Researcher: The target is a DUF2007 domain-containing protein from Flavobacteriales, with this sequence: MGLMKIFSGSEILAQALQAKIEAVGVNTIVKNNIQSAKLAGFGTADQAVEVFIQEIDFGKANPVIEEFRMSI

The starting binder is a nanobody: QVQLVETGGGLVQPGGSLKLSCAASGSISSFNTVGWYRQAPGKQRELVATMFSSGNTYSEDSVKGRFTISRDNAKNTVYLQMNSLKPEDTAVYYCNAFSSGFIPKSYWGQGTQVTVSS

This is the structural model for those sequences.
């Protein structure tokens, strides 16, 4: 099973989502692309931070992601 | 706004088969996952099967070997082939699609009832 992206946004929102996902026992990987986005001339860096989980954990993560979306 | 509509539920005897369909109003190839959940009365909704954009699939242990998820991108439809049905498979089955990105969204259908009884 591989990794899947569940979010792309600001560092603050990515960290908030990471905390909620890890609270239900799911490991996360955060990729901070802010520097690369600036070098490539992308607009704001507030959408350059990505959060990933293992595909096998999606069932546990999905309701947490839905709740997170409703809170923002 | 994406709509998901499930069909194919019904009453079936133990050992029987059903094939559920989930028609999407948008392209299903654009989602990170499509899948099926179920909820029996008085129980929490549980994951049944998921298909990821990678092509990988996942099935809950209780349905492995009996249920198969598939999709037809040309018809924007996701399927769940359910074989060797048991009374404990009785539930409302929901189609689910997930899209990541700036505003990650999960979309749910209204559900279709599957009842397995003699």
């Amino acid at each position: 099973m591989g990794l899947m992206k569940i979010f792309s946004g600001s560092e603050i929102l990515a960290q908030a989502l990471q905390a909620k996902i890890e609270a239900v026992g799911v490991n996360t990987i955060v990729k901070n692309n802010i520097q690369s986005a600036k070098l490539a001339g992308f607009g704001t860096a507030d959408q350059a931070v990505e959060v990933f989980i293992q595909e096998i954990d999606f069932g546990k993560a999905n309701p947490v992601i839905e709740e997170f979306r409703m809170s923002i | 706004q994406v709509q998901l509509v499930e069909t194919g539920g019904g009453l079936v005897q133990p050992g029987g088969s059903l094939k559920l369909s989930c028609a999407a109003s948008g392209s299903i190839s654009s989602f990170n996952t499509v899948g099926w959940y179920r909820q029996a009365p008085g129980k929490q909704r549980e994951l049944v099967a998921t298909m990821f954009s990678s092509g990988n699939t996942y099935s809950e242990d209780s349905v492995k070997g009996r249920f198969t998820i598939s999709r037809d991108n040309a018809k924007n439809t996701v399927y769940l082939q359910m074989n060797s049905l048991k009374p404990e498979d009785t539930a409302v089955y929901y189609c689910n699609a997930f899209s990541s990105g700036f505003i990650p969204k999960s979309y749910w259908g209204q559900g279709t009832q599957v009842t397995v009884s003699s």

Where does it sit on the target?

Modeller: The site spans a strand, from target Met4 to Ser8, and a helical surface including target Glu55, Ile56, Phe58, Asn62 and Glu66. The nanobody meets it with its binding loops, the CDRs, and part of its framework. Numbering is sequential along each chain, without an antibody scheme. All structures and outcomes here are computed predictions, not measurements.

Researcher: How would Lys105Tyr, in CDR3, change the interaction with the target?

Modeller: It likely wouldn't change the predicted binding. Both lysine and tyrosine lie against target Arg69, while binder Phe102 loses its backbone hydrogen bond to target Ser8. The starting design stays.

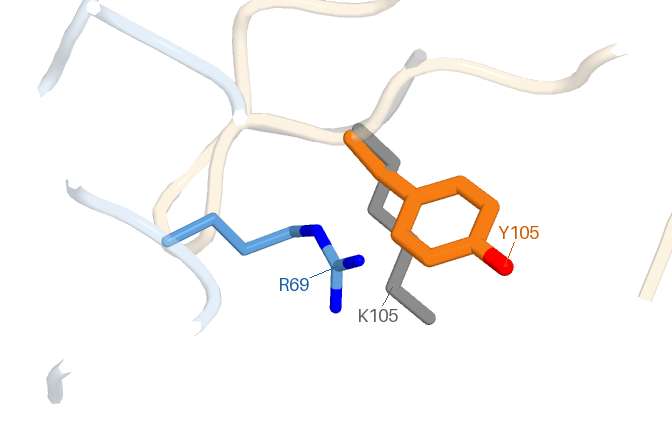
Lys105Tyr beside target Arg69, with the old side chain gray, the new one orange and target residues blue. Here and below, any dashes link polar atoms that lie close in one sampled model; the text goes by what most predictions agree on, which may be fewer bonds.

Researcher: If you tried Ile103Gln, what outcome would you anticipate?

Modeller: A decline in predicted binding. This CDR3 isoleucine rests against target Arg69, and the glutamine variant has no reliable placement. A polar amide may be a poor substitute for that nonpolar contact.

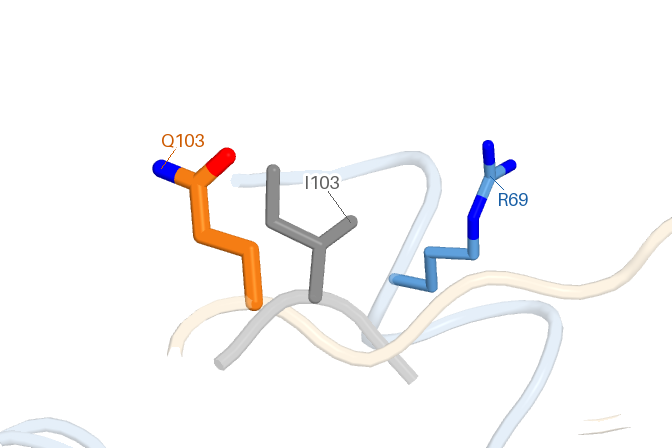
Ile103Gln beside target Arg69.

Researcher: My claim is that Ser54Tyr makes a better binder than the best design so far. Agree or disagree?

Modeller: Disagree; it is predicted to bind worse. In CDR2, Ser54 hydrogen-bonds to target Glu55. The tyrosine's position is uncertain, but its hydroxyl sits much farther from the backbone and may be unable to reproduce that bond.

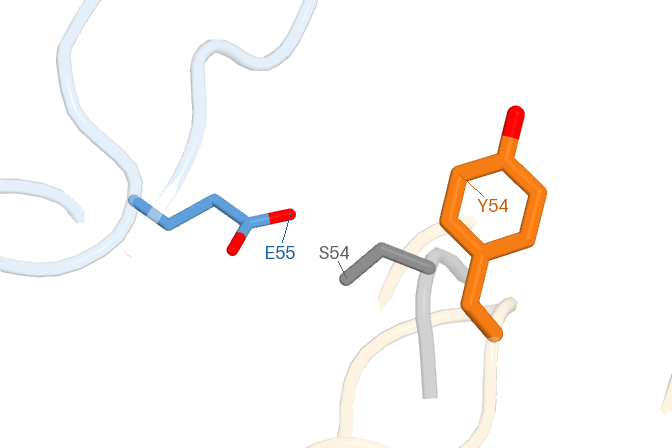
Ser54Tyr beside target Glu55.

Researcher: Tell me plainly whether Phe52Tyr helps or harms binding.

Modeller: It helps, by prediction, and is carried forward. In CDR2, Phe52 contacts target Met1, Met4, Glu55 and Phe58. Tyrosine lies against target Glu55 and Ile56 and hydrogen-bonds to the Ile56 backbone, something phenylalanine's ring has no hydroxyl to do.

The binder also shifts. Its Tyr37 settles against target Asn62 and Pro63, and its Phe102 backbone bonds to target Lys5. In exchange, binder Thr33, Ser54 and Asn56 give up interactions with target Met4, Glu55 and Met1, respectively. The gain may reflect both the new bond and this rearrangement.

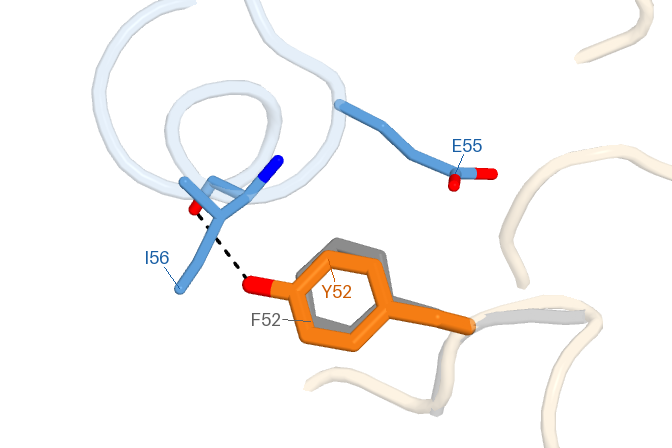
Phe52Tyr with target Glu55 and Ile56, the old binder laid onto the new pose.

Researcher: Does Ser106Gly make this binder stickier?

Modeller: Yes, it is predicted to be stickier, and it joins Tyr52 in the best design so far. By now, CDR3 Ser106 only grazes target Asn62, Glu66 and Arg69. Glycine makes no lasting contact, but binder Ser100 gains one with target Lys5. Perhaps a more flexible backbone lets the loop settle.

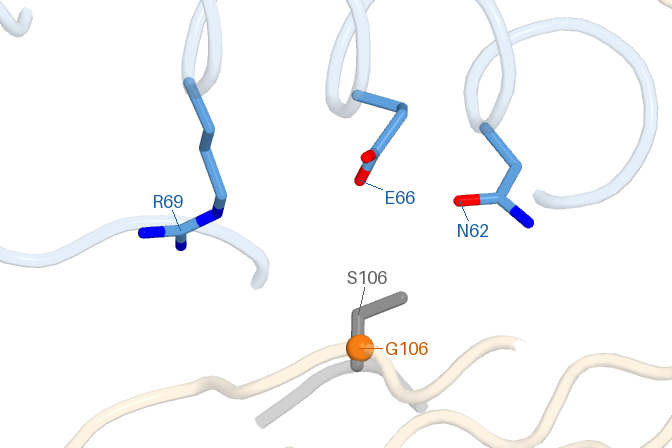
Ser106Gly near target Asn62, Glu66 and Arg69.

Researcher: How would Tyr52Arg change the interaction?

Modeller: It would be expected to weaken it greatly. Binder Tyr52 now touches target Met1, Glu55 and Ile56 and bonds to the Ile56 backbone. Arginine could in principle pair with the glutamate, but no dependable arrangement emerges, suggesting that the ring's fit matters more than charge.

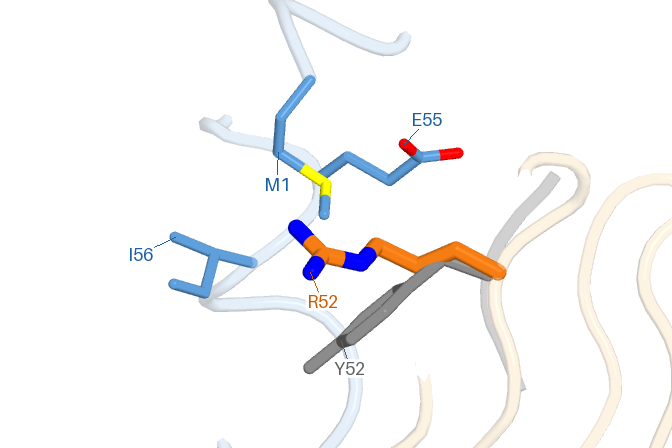
Tyr52Arg laid onto the earlier design's pose, with target Met1, Glu55 and Ile56.

Researcher: What would you anticipate from Phe98Leu?

Modeller: A steep decline in computed binding. Phe98, in CDR3, covers target Met4, Ile6 and Phe58, a hydrophobic patch where strand meets helix. The variant cannot be placed with confidence. Leucine is also hydrophobic, so the patch probably needs the ring's size or flat shape.

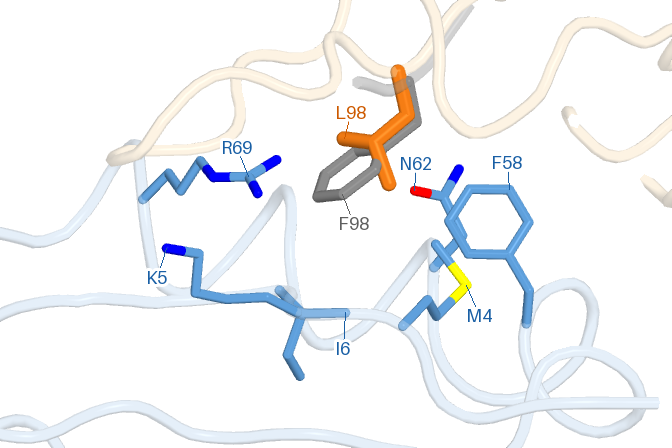
Phe98Leu among target residues including Met4, Ile6 and Phe58.

Researcher: Suppose I claim that Phe98Arg beats the best design so far. Do you agree?

Modeller: I disagree; its predicted binding is far worse. The geometry is again uncertain. Arginine has reach, but it would bring a charge to the nonpolar patch that the ring covers, which is likely costly. Phe98 stays.

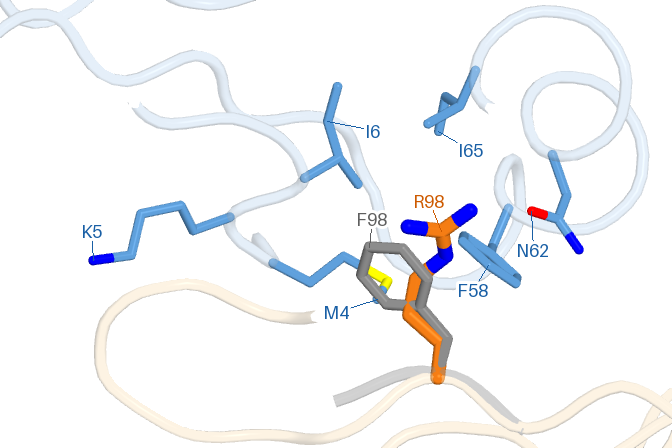
Phe98Arg laid onto the earlier design's pose, with target residues including Met4, Ile6 and Phe58.

Researcher: Plainly, does Ser54Arg help or harm?

Modeller: Neither, really, in the prediction. Binder Ser54 has already lost its bond to target Glu55 and only brushes target Met1. Arginine finds no consistent partner, so little seems lost or gained. Serine is retained.

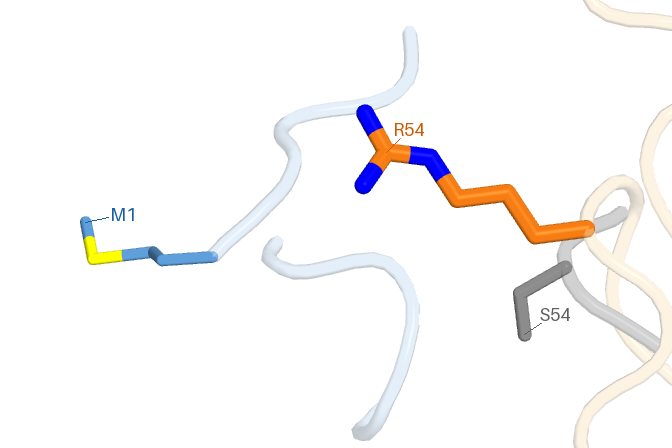
Ser54Arg near target Met1.

Researcher: Is the binder stickier with Asn96Lys?

Modeller: No, it is predicted to be much less sticky. Asn96, in CDR3, hydrogen-bonds to target Asn62, and the lysine variant has no trustworthy pose. A compact amide can both donate and accept hydrogen bonds; a long, charged donor probably fits this spot poorly.

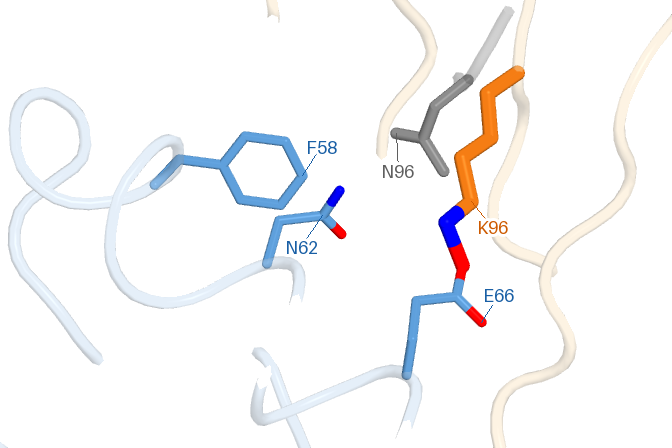
Asn96Lys with target Phe58, Asn62 and Glu66.

Researcher: What would Ser53Arg do to the interaction?

Modeller: It would likely leave predicted binding unchanged. This CDR2 serine only skims target Glu55, and arginine forms no stable contact despite its opposite charge. A nearby acid does not guarantee a salt bridge. The replacement is not kept.

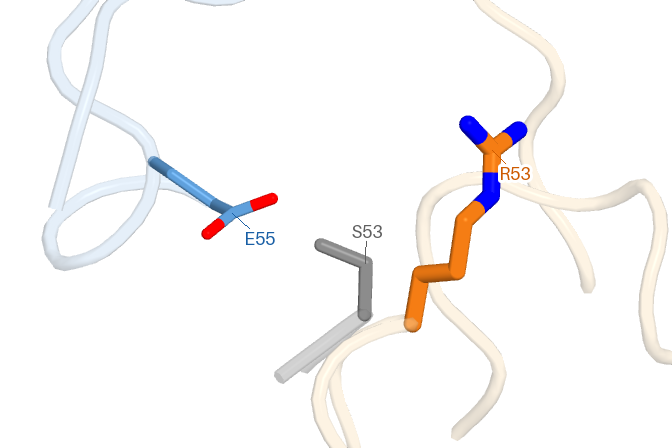
Ser53Arg near target Glu55.

Researcher: If you tried Gly106Asn, what would you expect?

Modeller: An improvement in predicted binding, making this the best design so far. Where glycine has no regular partner, asparagine hydrogen-bonds to target Asn62, which binder Asn96 also engages. Binder Ser100 loses its packing against target Lys5, but the new bond plausibly outweighs that.

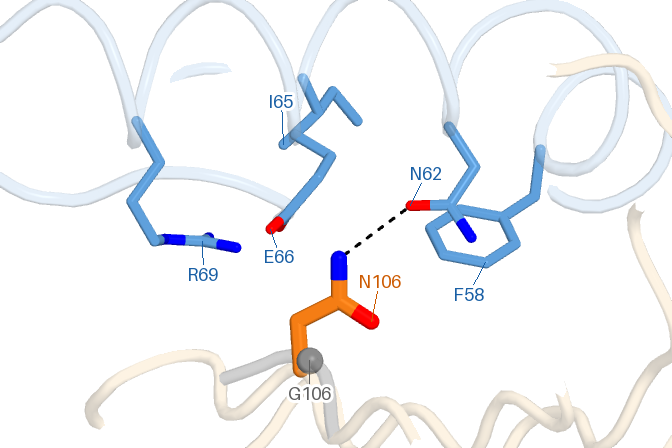
Gly106Asn with target Phe58, Asn62, Ile65, Glu66 and Arg69.

Researcher: I claim that Lys105Tyr, made on this design, gives a better binder. Agree or disagree?

Modeller: Disagree; it is predicted to bind far worse. Binder Lys105 has no firm contact here, and tyrosine reaches target Arg69, but the binder moves. Its Tyr37 loses packing with target Gly59 and Asn62, and its Asn32 leaves target Met4. New contacts from binder Thr33 and Tyr52 around target Met4 apparently fail to compensate. A replacement that is neutral in one background can be costly in another.

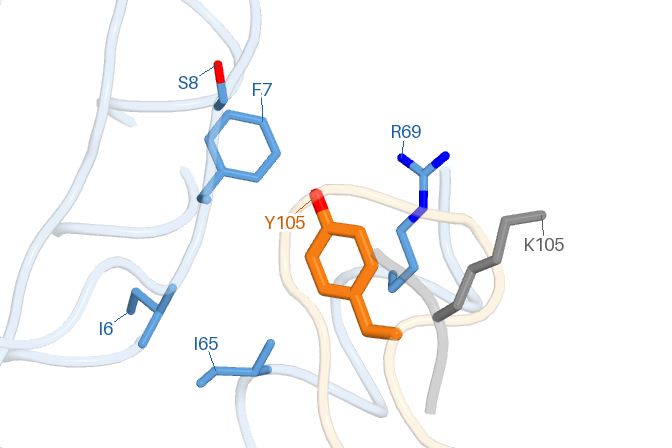
Lys105Tyr with target residues including Phe7, Ile65 and Arg69, the old binder laid onto the new pose.

Researcher: Tell me whether Gly101Phe helps or harms.

Modeller: It harms modelled binding severely. Gly101, in CDR3, lightly touches target Lys5, while the ring finds nothing to rest on. The pose changes: binder Thr33 and Tyr52 reach target Met4, and binder Asn32 trades that residue for a bond to the target Lys5 backbone. Binder Tyr37 again loses packing with target Gly59 and Asn62, which may be the cost shared with the previous trial.

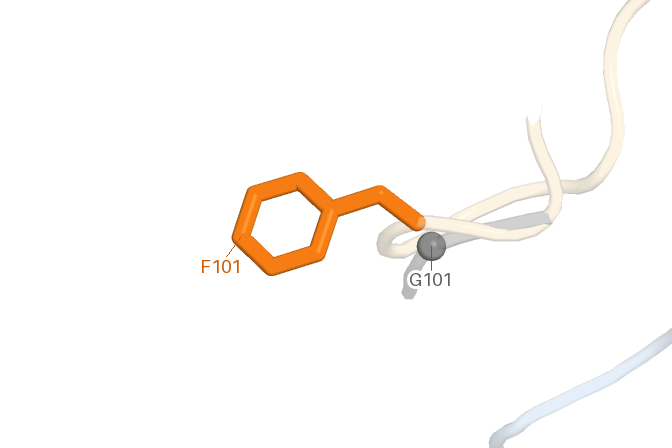
Gly101Phe, the old binder laid onto the new pose, with no target residue close enough to draw.

Researcher: Does Ser100Ala make it stickier?

Modeller: No, it is predicted to be about equally sticky. In CDR3, Ser100 hydrogen-bonds to the backbone of target Lys5. Alanine lacks the hydroxyl but leans on target Met4, apparently an even trade. Serine stays.

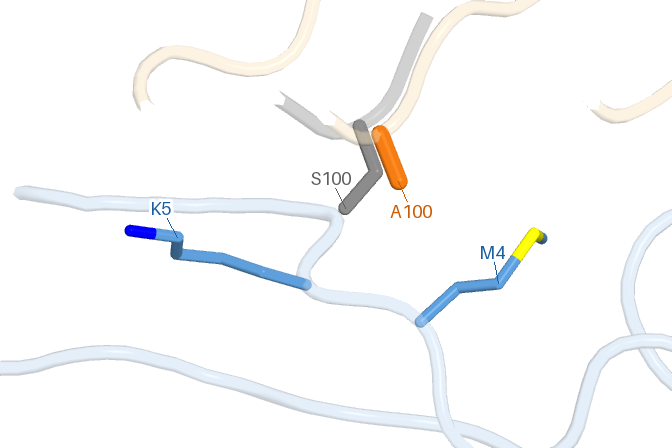
Ser100Ala with target Met4 and Lys5.

Researcher: How would Phe102Tyr affect the interaction?

Modeller: It is expected to make little difference. This CDR3 position bonds to target Lys5 through its backbone, as tyrosine also does. Binder Ser53 gains hydrogen bonds to target Glu55, and the contacts don't explain why that brings no benefit. Phenylalanine is kept.

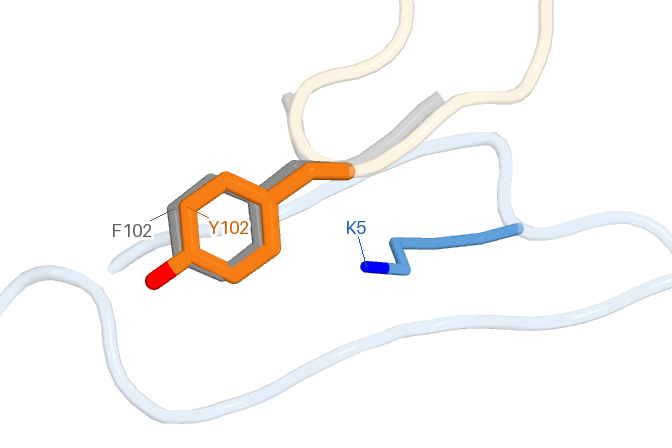
Phe102Tyr beside target Lys5.

Researcher: What outcome would you anticipate for Ser100Arg?

Modeller: A large decline in predicted binding. The bond to the target Lys5 backbone disappears, and arginine holds no contact of its own. Binder Ile103 gains target Gln47, while binder Tyr37 loses target Gly59. Since alanine is tolerated without that bond, bulk or charge is the likelier problem.

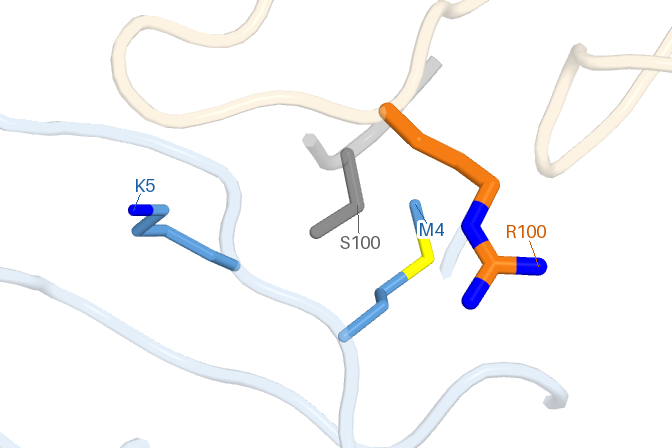
Ser100Arg with target Met4 and Lys5.

Researcher: Which design is best overall?

Modeller: The one carrying Phe52Tyr/Ser106Asn, with position 106 reached by way of glycine. It is predicted to bind far better than the start, with moderate confidence in the modelled interface.

Its sequence is: QVQLVETGGGLVQPGGSLKLSCAASGSISSFNTVGWYRQAPGKQRELVATMYSSGNTYSEDSVKGRFTISRDNAKNTVYLQMNSLKPEDTAVYYCNAFSSGFIPKNYWGQGTQVTVSS

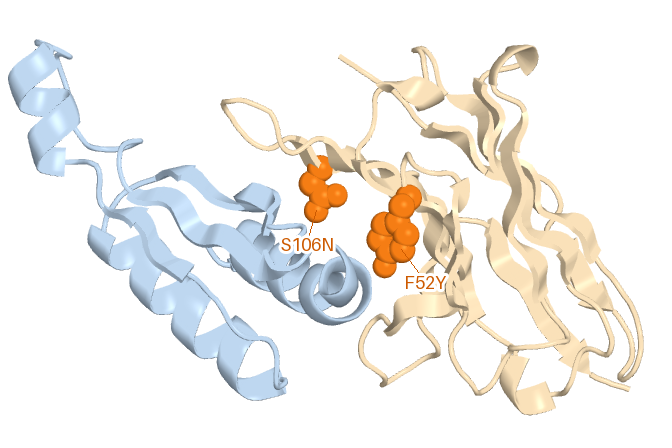
The whole final complex, target pale blue and binder pale orange, with the Phe52Tyr/Ser106Asn side chains as orange spheres.

Researcher: What does this target want from a binder?

Modeller: The predictions favor phenylalanine at binder position 98, over the hydrophobic patch of target Met4, Ile6 and Phe58, and tyrosine at 52, against target Glu55 and Ile56. That tyrosine's hydrogen bond is not evident in the final model, so the bond alone may not explain the preference.

Around target Asn62, they favor neutral hydrogen-bonding side chains: binder Asn96, Asn106 and framework Tyr37. Binder Trp108 bonds to target Glu66, though neither it nor Tyr37 is tested by replacement. Along the target strand, they favor a small residue at binder position 100 and glycine at 101, while 102 accepts phenylalanine or tyrosine.

They argue against removing the rings at binder positions 52 and 98, or placing long, positive side chains at 52, 96, 98 or 100. Arginine at 53 or 54 adds nothing, and Tyr54 and Gln103 are each unfavorable in the starting design. In the final design, they disfavor the aromatic replacements at 101 and 105, which shift the binder and loosen its Tyr37 from the target helix.